The target is an ArsR family transcriptional regulator from a Candidatus Bathyarchaeota archaeon.

Target sequence: MSLKGIWRPRPLETLVVELLQKKGGTITDTELLDMLRSLVGDGVSFPELNRTLMNLEIAGLIYVSGPVRGKRRIELKKKS

Starting antibody Fv, with heavy (HC) and light (LC) chains each numbered sequentially: VH: EVQLVESGGGLVQPGGSLRLSCAASGFTISDYSMTWVRQAPGKGLEWVSVIWDDGSTYYADSVKGRFTISRHNSKNTLFLQMNSLRAEDTAVYYCARQWEPGIMEVWGQGTTVTVSS VL: DIQMTQSPSSLSASVGDRVTITCRASQSIGKKLNWYQQKPGKAPKLLIFASSILETGAPSRFSGSGSGTDFTLTISSLQPEDFATYYCQQGYTDGLWTFGQGTKLEIK

Modelled complex:
Amino acid sequence: MSLKGIWRPRPLETLVVELLQKKGGTITDTELLDMLRSLVGDGVSFPELNRTLMNLEIAGLIYVSGPVRGKRRIELKKKS
Amino acid sequence: EVQLVESGGGLVQPGGSLRLSCAASGFTISDYSMTWVRQAPGKGLEWVSVIWDDGSTYYADSVKGRFTISRHNSKNTLFLQMNSLRAEDTAVYYCARQWEPGIMEVWGQGTTVTVSS
Amino acid sequence: DIQMTQSPSSLSASVGDRVTITCRASQSIGKKLNWYQQKPGKAPKLLIFASSILETGAPSRFSGSGSGTDFTLTISSLQPEDFATYYCQQGYTDGLWTFGQGTKLEIK
């Protein structure tokens, strides 16, 4: 019989920030995608990740750098 | 920093009751799912109970009907009310904070419960 | 309930050795497998979650792998501070989380 645990899904943006914190504030987009898929399921896609990263960068929470998709470096931004 | 500190353990006779506390600091307890895990002397870890962030609760079959997990959000404290205690309930009791469902990221130091005549 | 079986139950090894501990689930749990380290008299400490993701502060010599029912924890070069008991735990169910019986790692 099913267990009725009510776990509110957290926004992917929150999970990304927390994973960055756990990994020392920097990670590649490929590593991040692999971790997200392991954590919440294979339904996470590169387009969904890219939208999440864009939202976080617009919010001033991360910095995305690097020459090509799949090799980009994602860094948690610290306010001075 | 995030910390969990258990208290309220002690020696109790079979059939007795005991209330464990877990004081949280560095985070708001109601934002997370919180759990109790116990470890009998010389034995492995056994999950006891969870209170989800929405307040719903679940229990291991071995304690269902005897133990009640609860929290007091203004005190930032998790509780485990243990009734009808048995010798097999003798253990170190840990509280833990979940990061994601089933991932027990932060643990307290434990409090010891001994059920003995 | 999902039963978790660790192997071996205890292990003696020397500093510098490569150590492998296995964990088997009684049914598929995907990658929802966590590893904990517990030193005598201390609380468990999360080492690895989601099968292979190192927790903050876990040394890089620890690695995890597996999916489905079979999982491994590997220590690439054993250090003196690694003598402890290691537990696997399935995080697949909504509650009813179960641990392996533990693997005690001792110095040879």

All structures and binding outcomes here were computed, and none was measured.

## Design 1: HC E105->Y

HC E105, in CDR-H3, formed a salt bridge with target K22. With tyrosine there, predicted binding was much weaker than for the starting design, which remained the incumbent. The variant could not be placed reliably on the target. A neutral, bulky ring was probably a poor substitute for a carboxylate beside the lysine.

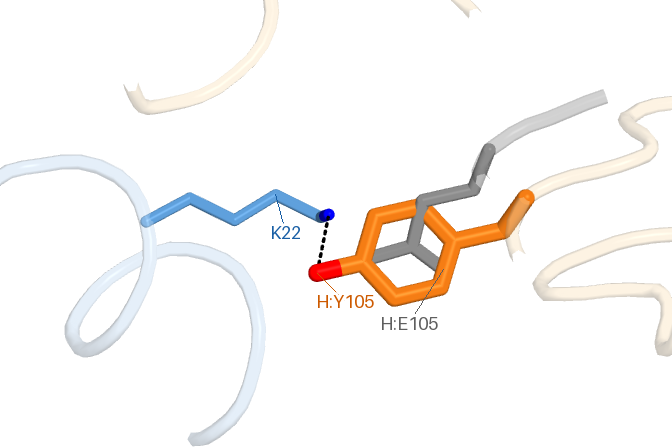
HC E105->Y near target K22, with the old side chain in gray, the new one in orange and target residues in blue. Throughout, dashed lines are the polar contacts of just the one model drawn; some don't hold up in repeat predictions, and the text doesn't count them.

## Design 2: LC A50->L

LC A50, in CDR-L2, rested against the target's helical residues S38 and L39. The leucine variant was a far poorer predicted binder and was dropped. Its position on the target was uncertain, but a spot that suited a methyl group may have had no room for a branched chain.

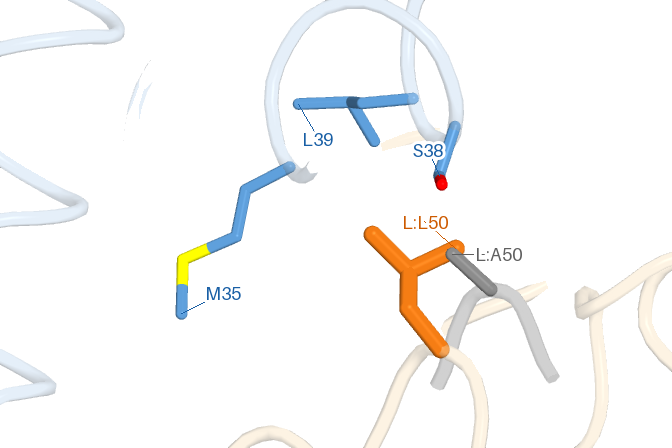
LC A50->L with target M35, S38 and L39.

## Design 3: HC E100->S

HC E100, in CDR-H3, paired with target R10 and lay against L15 and L39, though it also sat near the like charge of E18. Serine was expected to reduce affinity, so the incumbent stood. No dependable model of the complex emerged. Serine gave up both charge and nonpolar surface, and this design could not separate the two.

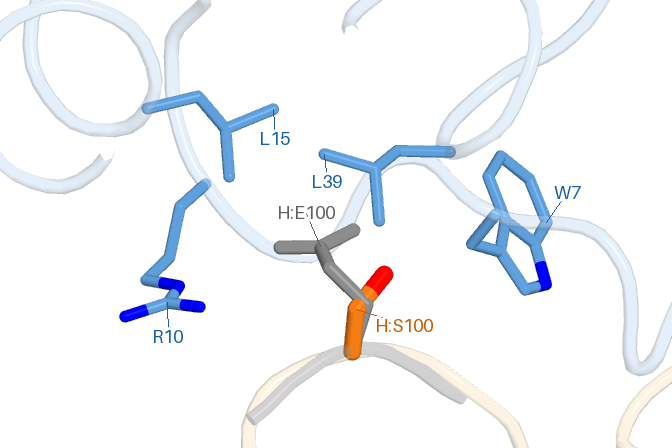
HC E100->S with target W7, R10, L15 and L39.

## Design 4: HC W99->T

HC W99, in CDR-H3, contacted target L15, E18, L19, K22 and L39, and hydrogen-bonded to E18 and, through its backbone, to R10. The change to threonine was computed to be highly unfavorable and was discarded. The binding mode was left unresolved. Threonine was presumably too small to cover the helical surface that the indole had spanned.

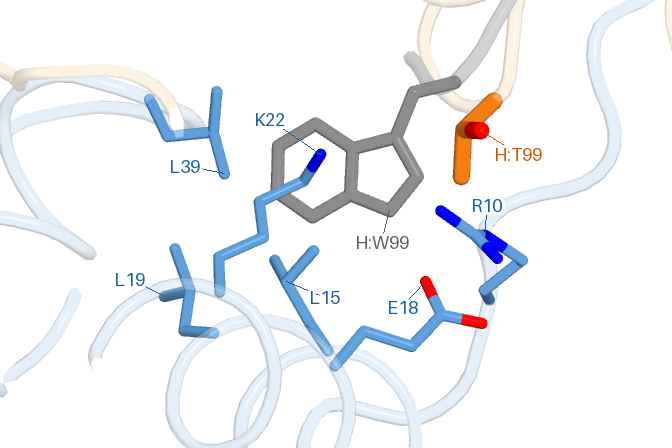
HC W99->T, laid onto the earlier design's pose, with target R10, L15, E18, L19, K22 and L39.

## Design 5: LC I53->V

LC I53, in CDR-L2, leaned on target M35. Predicted binding was weaker with valine, and isoleucine stayed. The model did not settle on a trustworthy arrangement, but being one carbon shorter may have cost the side chain its hydrophobic contact with the methionine.

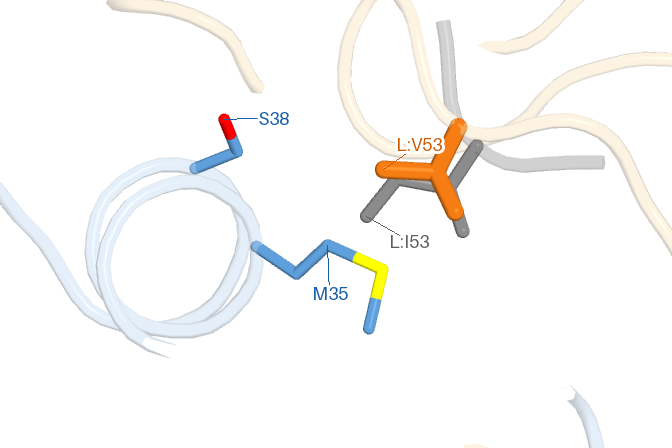
LC I53->V with target M35 and S38.

## Design 6: HC D54->Q

HC D54, in CDR-H2, lay against I6 in the target's N-terminal loop. Glutamine gave a better predicted binder, which became the incumbent. The new side chain only grazed target I6 and R8, so the contacts did not explain the gain. A neutral amide may have been easier than a carboxylate to hold beside an isoleucine.

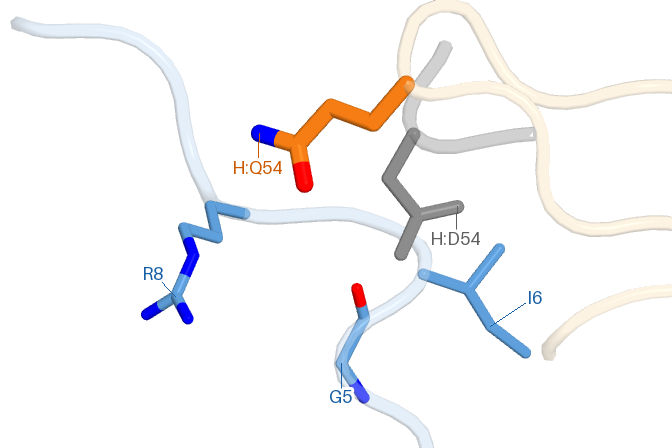
HC D54->Q with target G5, I6 and R8.

## Design 7: LC L54->V

LC L54, in CDR-L2, hydrogen-bonded to target K23 through its own backbone. Valine left predicted binding essentially unchanged and was not carried forward. The hydrogen bond persisted, as might be expected of a contact that did not use the binder's side chain.

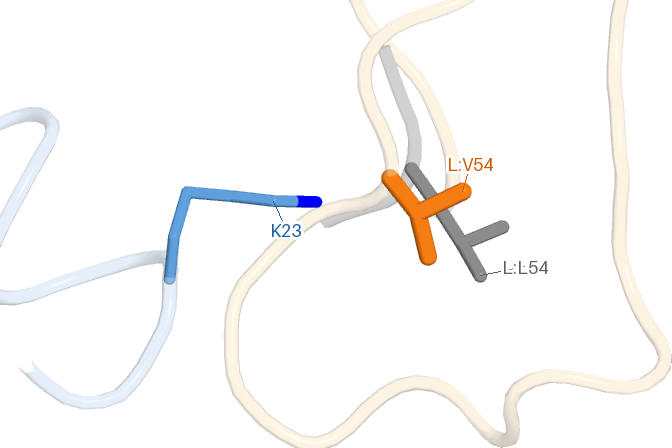
LC L54->V with target K23.

## Design 8: LC F49->D

LC F49, a framework residue just before CDR-L2, packed against target L19, K22 and L39. Aspartate was expected to reduce affinity sharply, and the incumbent was kept. No reliable placement was found. Although the lysine offered an opposite charge, putting a short carboxylate beside two leucines was probably costly.

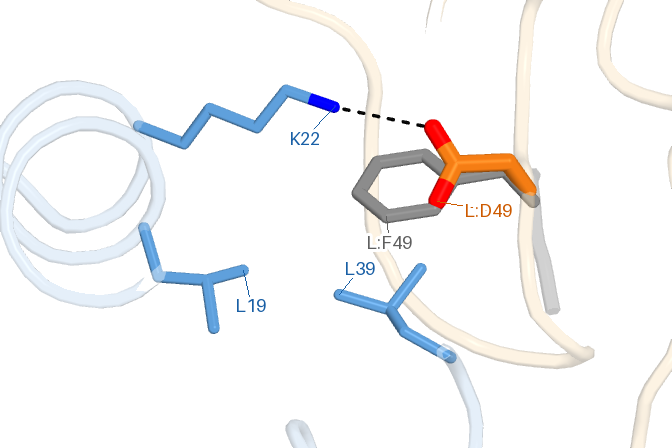
LC F49->D with target L19, K22 and L39.

## Design 9: LC F49->Y

The same phenylalanine, set against target L19, K22 and L39, was next given a hydroxyl. This change was computed to be unfavorable and was not kept. Tyrosine retained only the contact with target L39. The added polar tip may have fitted badly in this largely nonpolar site and displaced the ring.

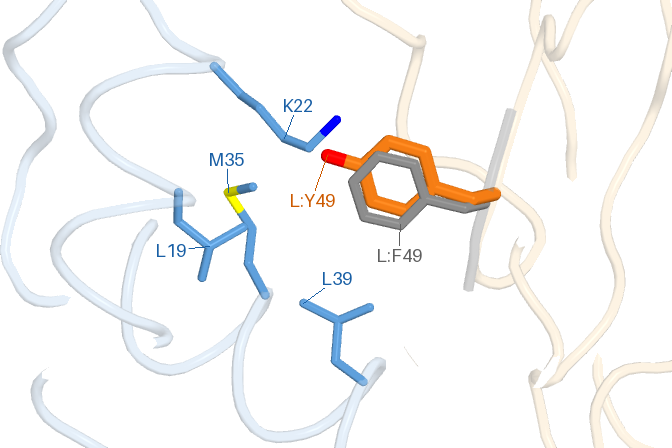
LC F49->Y with target L19, K22, M35 and L39.

## Design 10: HC W99->G

In the incumbent, HC W99 lay across target E18, L19, K22 and L39, with its hydrogen bonds to R10 and E18 intact. Predicted binding was far weaker with glycine, so tryptophan remained. As with threonine, the complex could not be modelled with confidence. Removing the side chain likely emptied the center of the interface and may have loosened CDR-H3.

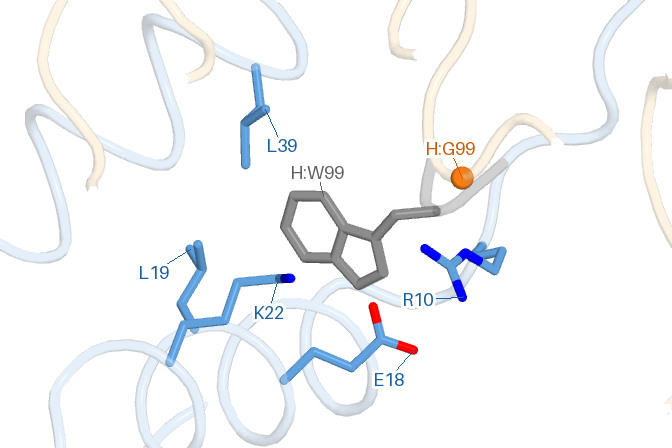
HC W99->G with target R10, E18, L19, K22 and L39.

## Design 11: HC E100->V

HC E100 still bridged to target R10 and contacted L15 and L39. The valine variant was about as good a predicted binder as the incumbent, which was retained. Valine lost the salt bridge and only brushed the two leucines, while HC Q54 gained packing against target R8. The bridge therefore seemed dispensable. Given the serine result, some nonpolar bulk may have mattered more than charge, although the two variants had different parents.

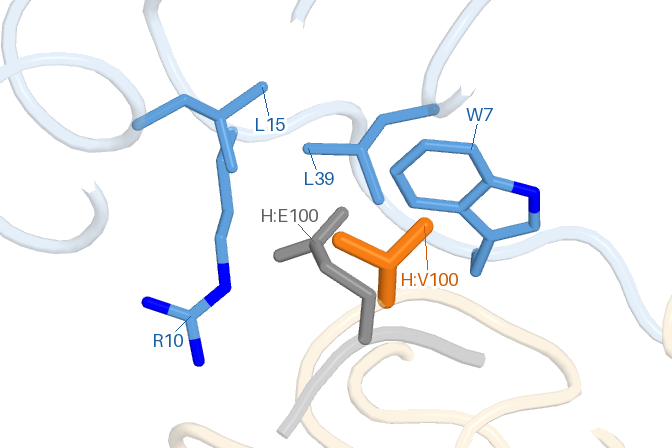
HC E100->V with target W7, R10, L15 and L39.

## Design 12: LC F49->M

Methionine replaced the LC F49 ring that met target L19, K22 and L39. The change was expected to enhance affinity, and this design took over as the incumbent, carrying HC Q54 with it.

LC M49 itself packed only against target K22. Elsewhere, HC D53 gained contact with target W7 and a hydrogen bond to the R8 backbone, and HC Q54 reached target G5. A flexible nonpolar chain may have let the Fv settle more closely on the N-terminal loop, without the polar groups of aspartate or tyrosine.

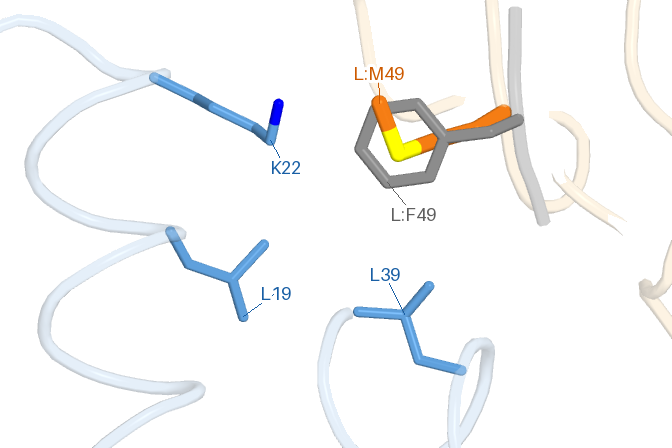
LC F49->M with target L19, K22 and L39.

## Design 13: LC E55->D

LC E55, in CDR-L2, made a second salt bridge to target K22. Aspartate produced a poorer predicted binder and was set aside. The bridge survived, and new contacts formed from HC Y58 to target I6 and from LC L54 and T56 to target K23 and K22. However, HC D53 lost target W7, and HC Q54 lost G5 and its backbone hydrogen bond with I6. The shorter acid may have drawn the Fv toward the lysine at the loop's expense.

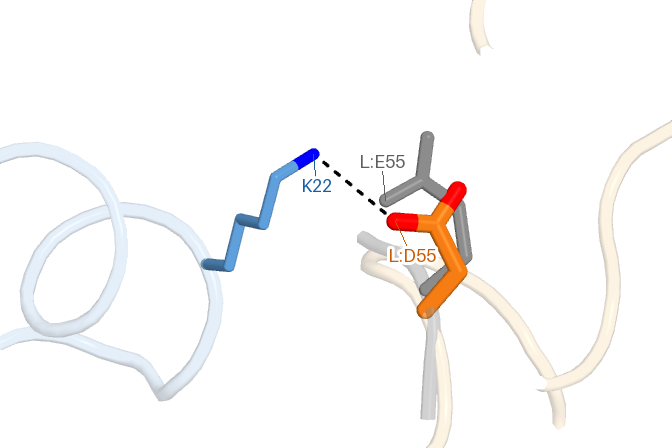
LC E55->D with target K22.

## Design 14: HC W99->H

HC W99 packed against target L15, E18, L19, K22 and L39 and hydrogen-bonded to R10 and E18. With histidine, predicted binding was weaker, and the incumbent held. Histidine still hydrogen-bonded to both partners but lost the packing, and the bridge from HC E105 to target K22 disappeared. New contacts from HC Q54 to target W7 and LC M49 to target L39 did not compensate. All three replacements suggested that the indole's broad surface was important.

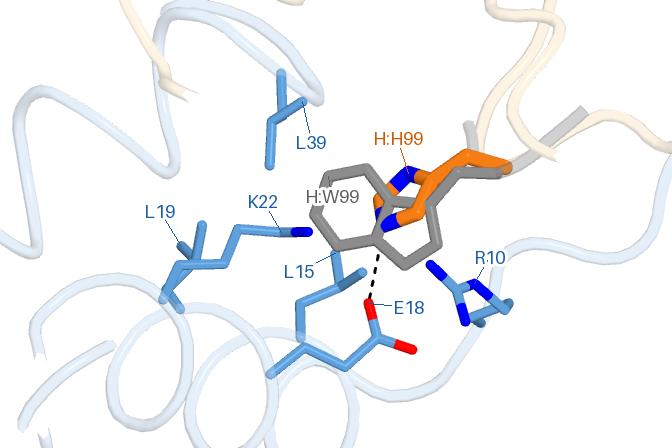
HC W99->H with target R10, L15, E18, L19, K22 and L39.

## Design 15: LC K31->R

LC K31, in CDR-L1, rested on target S38. Arginine was computed to be strongly unfavorable and was not adopted. It kept that contact, added a hydrogen bond to S38 and formed a salt bridge with target D34. Meanwhile, HC D53 and Q54 lost the same loop contacts as in design 13. The local gains may have pulled the Fv away from the loop, though the contacts did not fully account for so large a drop.

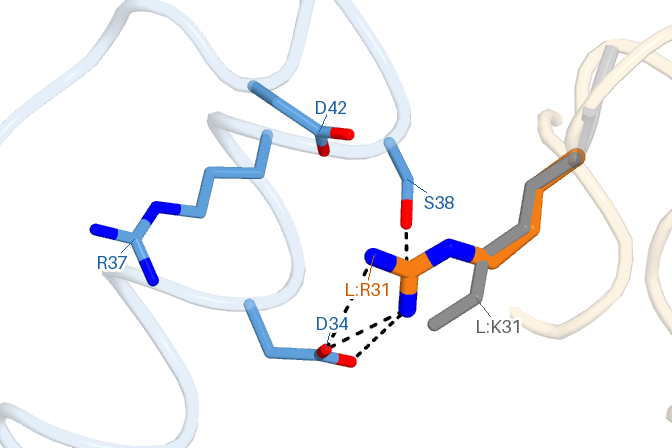
LC K31->R with target D34, R37, S38 and D42.

## Design 16: HC S33->D

HC S33, in CDR-H1, made only glancing contact with target W7. Aspartate gave a much poorer predicted binder, leaving the incumbent in place. It formed a salt bridge with target K4, and the pose shifted. HC W52 traded target I6 and W7 for K4, HC D53 lost W7, and HC E100 came near the like charge of target E18. LC T56 gained a hydrogen bond to the target K22 backbone. The new charge pair apparently came at the price of more valuable hydrophobic packing.

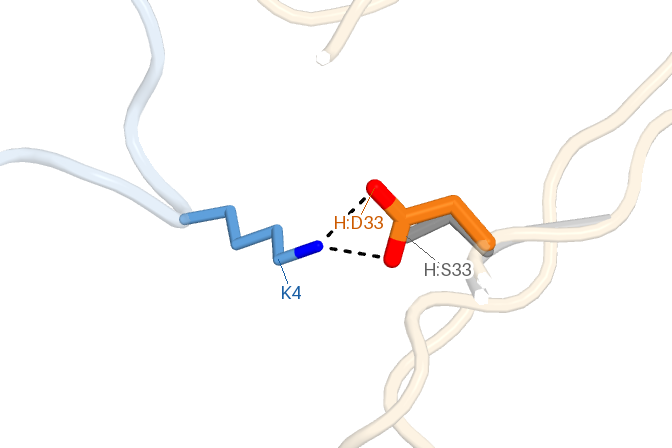
HC S33->D with target K4, the old binder laid onto the new pose.

## The resulting design

Design 12, carrying HC D54->Q + LC F49->M, was the best overall. Its predicted binding was much stronger than the starting design's, and its interface was modelled with moderate confidence.

Final sequence: VH: EVQLVESGGGLVQPGGSLRLSCAASGFTISDYSMTWVRQAPGKGLEWVSVIWDQGSTYYADSVKGRFTISRHNSKNTLFLQMNSLRAEDTAVYYCARQWEPGIMEVWGQGTTVTVSS VL: DIQMTQSPSSLSASVGDRVTITCRASQSIGKKLNWYQQKPGKAPKLLIMASSILETGAPSRFSGSGSGTDFTLTISSLQPEDFATYYCQQGYTDGLWTFGQGTKLEIK

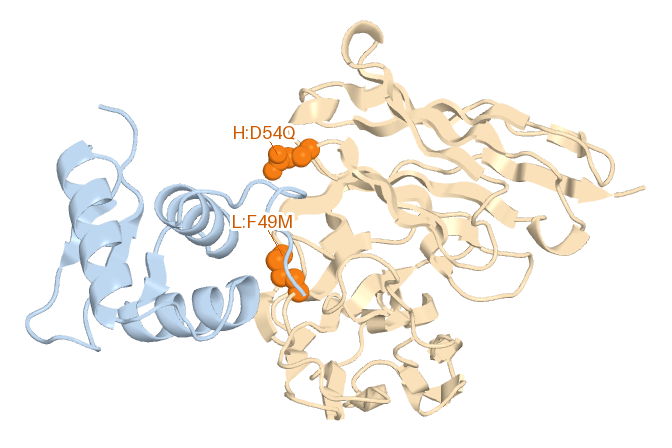
The whole final complex, with the target in pale blue, the binder in pale orange and the side chains that differ from the start as orange spheres.

## What the predictions favored

On the target's helices, the predictions favored tryptophan at HC 99, covering target L15, E18, L19, K22 and L39, and glutamates at HC 105 and LC 55 to pair with target K22. They preferred flexible, nonpolar methionine at LC 49, small alanine at LC 50, isoleucine at LC 53 against target M35, and lysine over arginine at LC 31. HC 100 accepted glutamate or valine, and LC 54 leucine or valine.

On the target's N-terminal loop, the best model had HC W52 and P101 packed against target L3 and W7, HC D53 paired with target R8, and neutral HC Q54 along target G5, I6 and R8. Of these binder positions, only HC 54 was varied.

The predictions argued against shrinking HC 99, enlarging LC 50, and placing serine at HC 100 or a polar group at LC 49. They also disfavored the new salt bridges from LC 31 and HC 33, both of which came with a looser hold on target I6 and W7.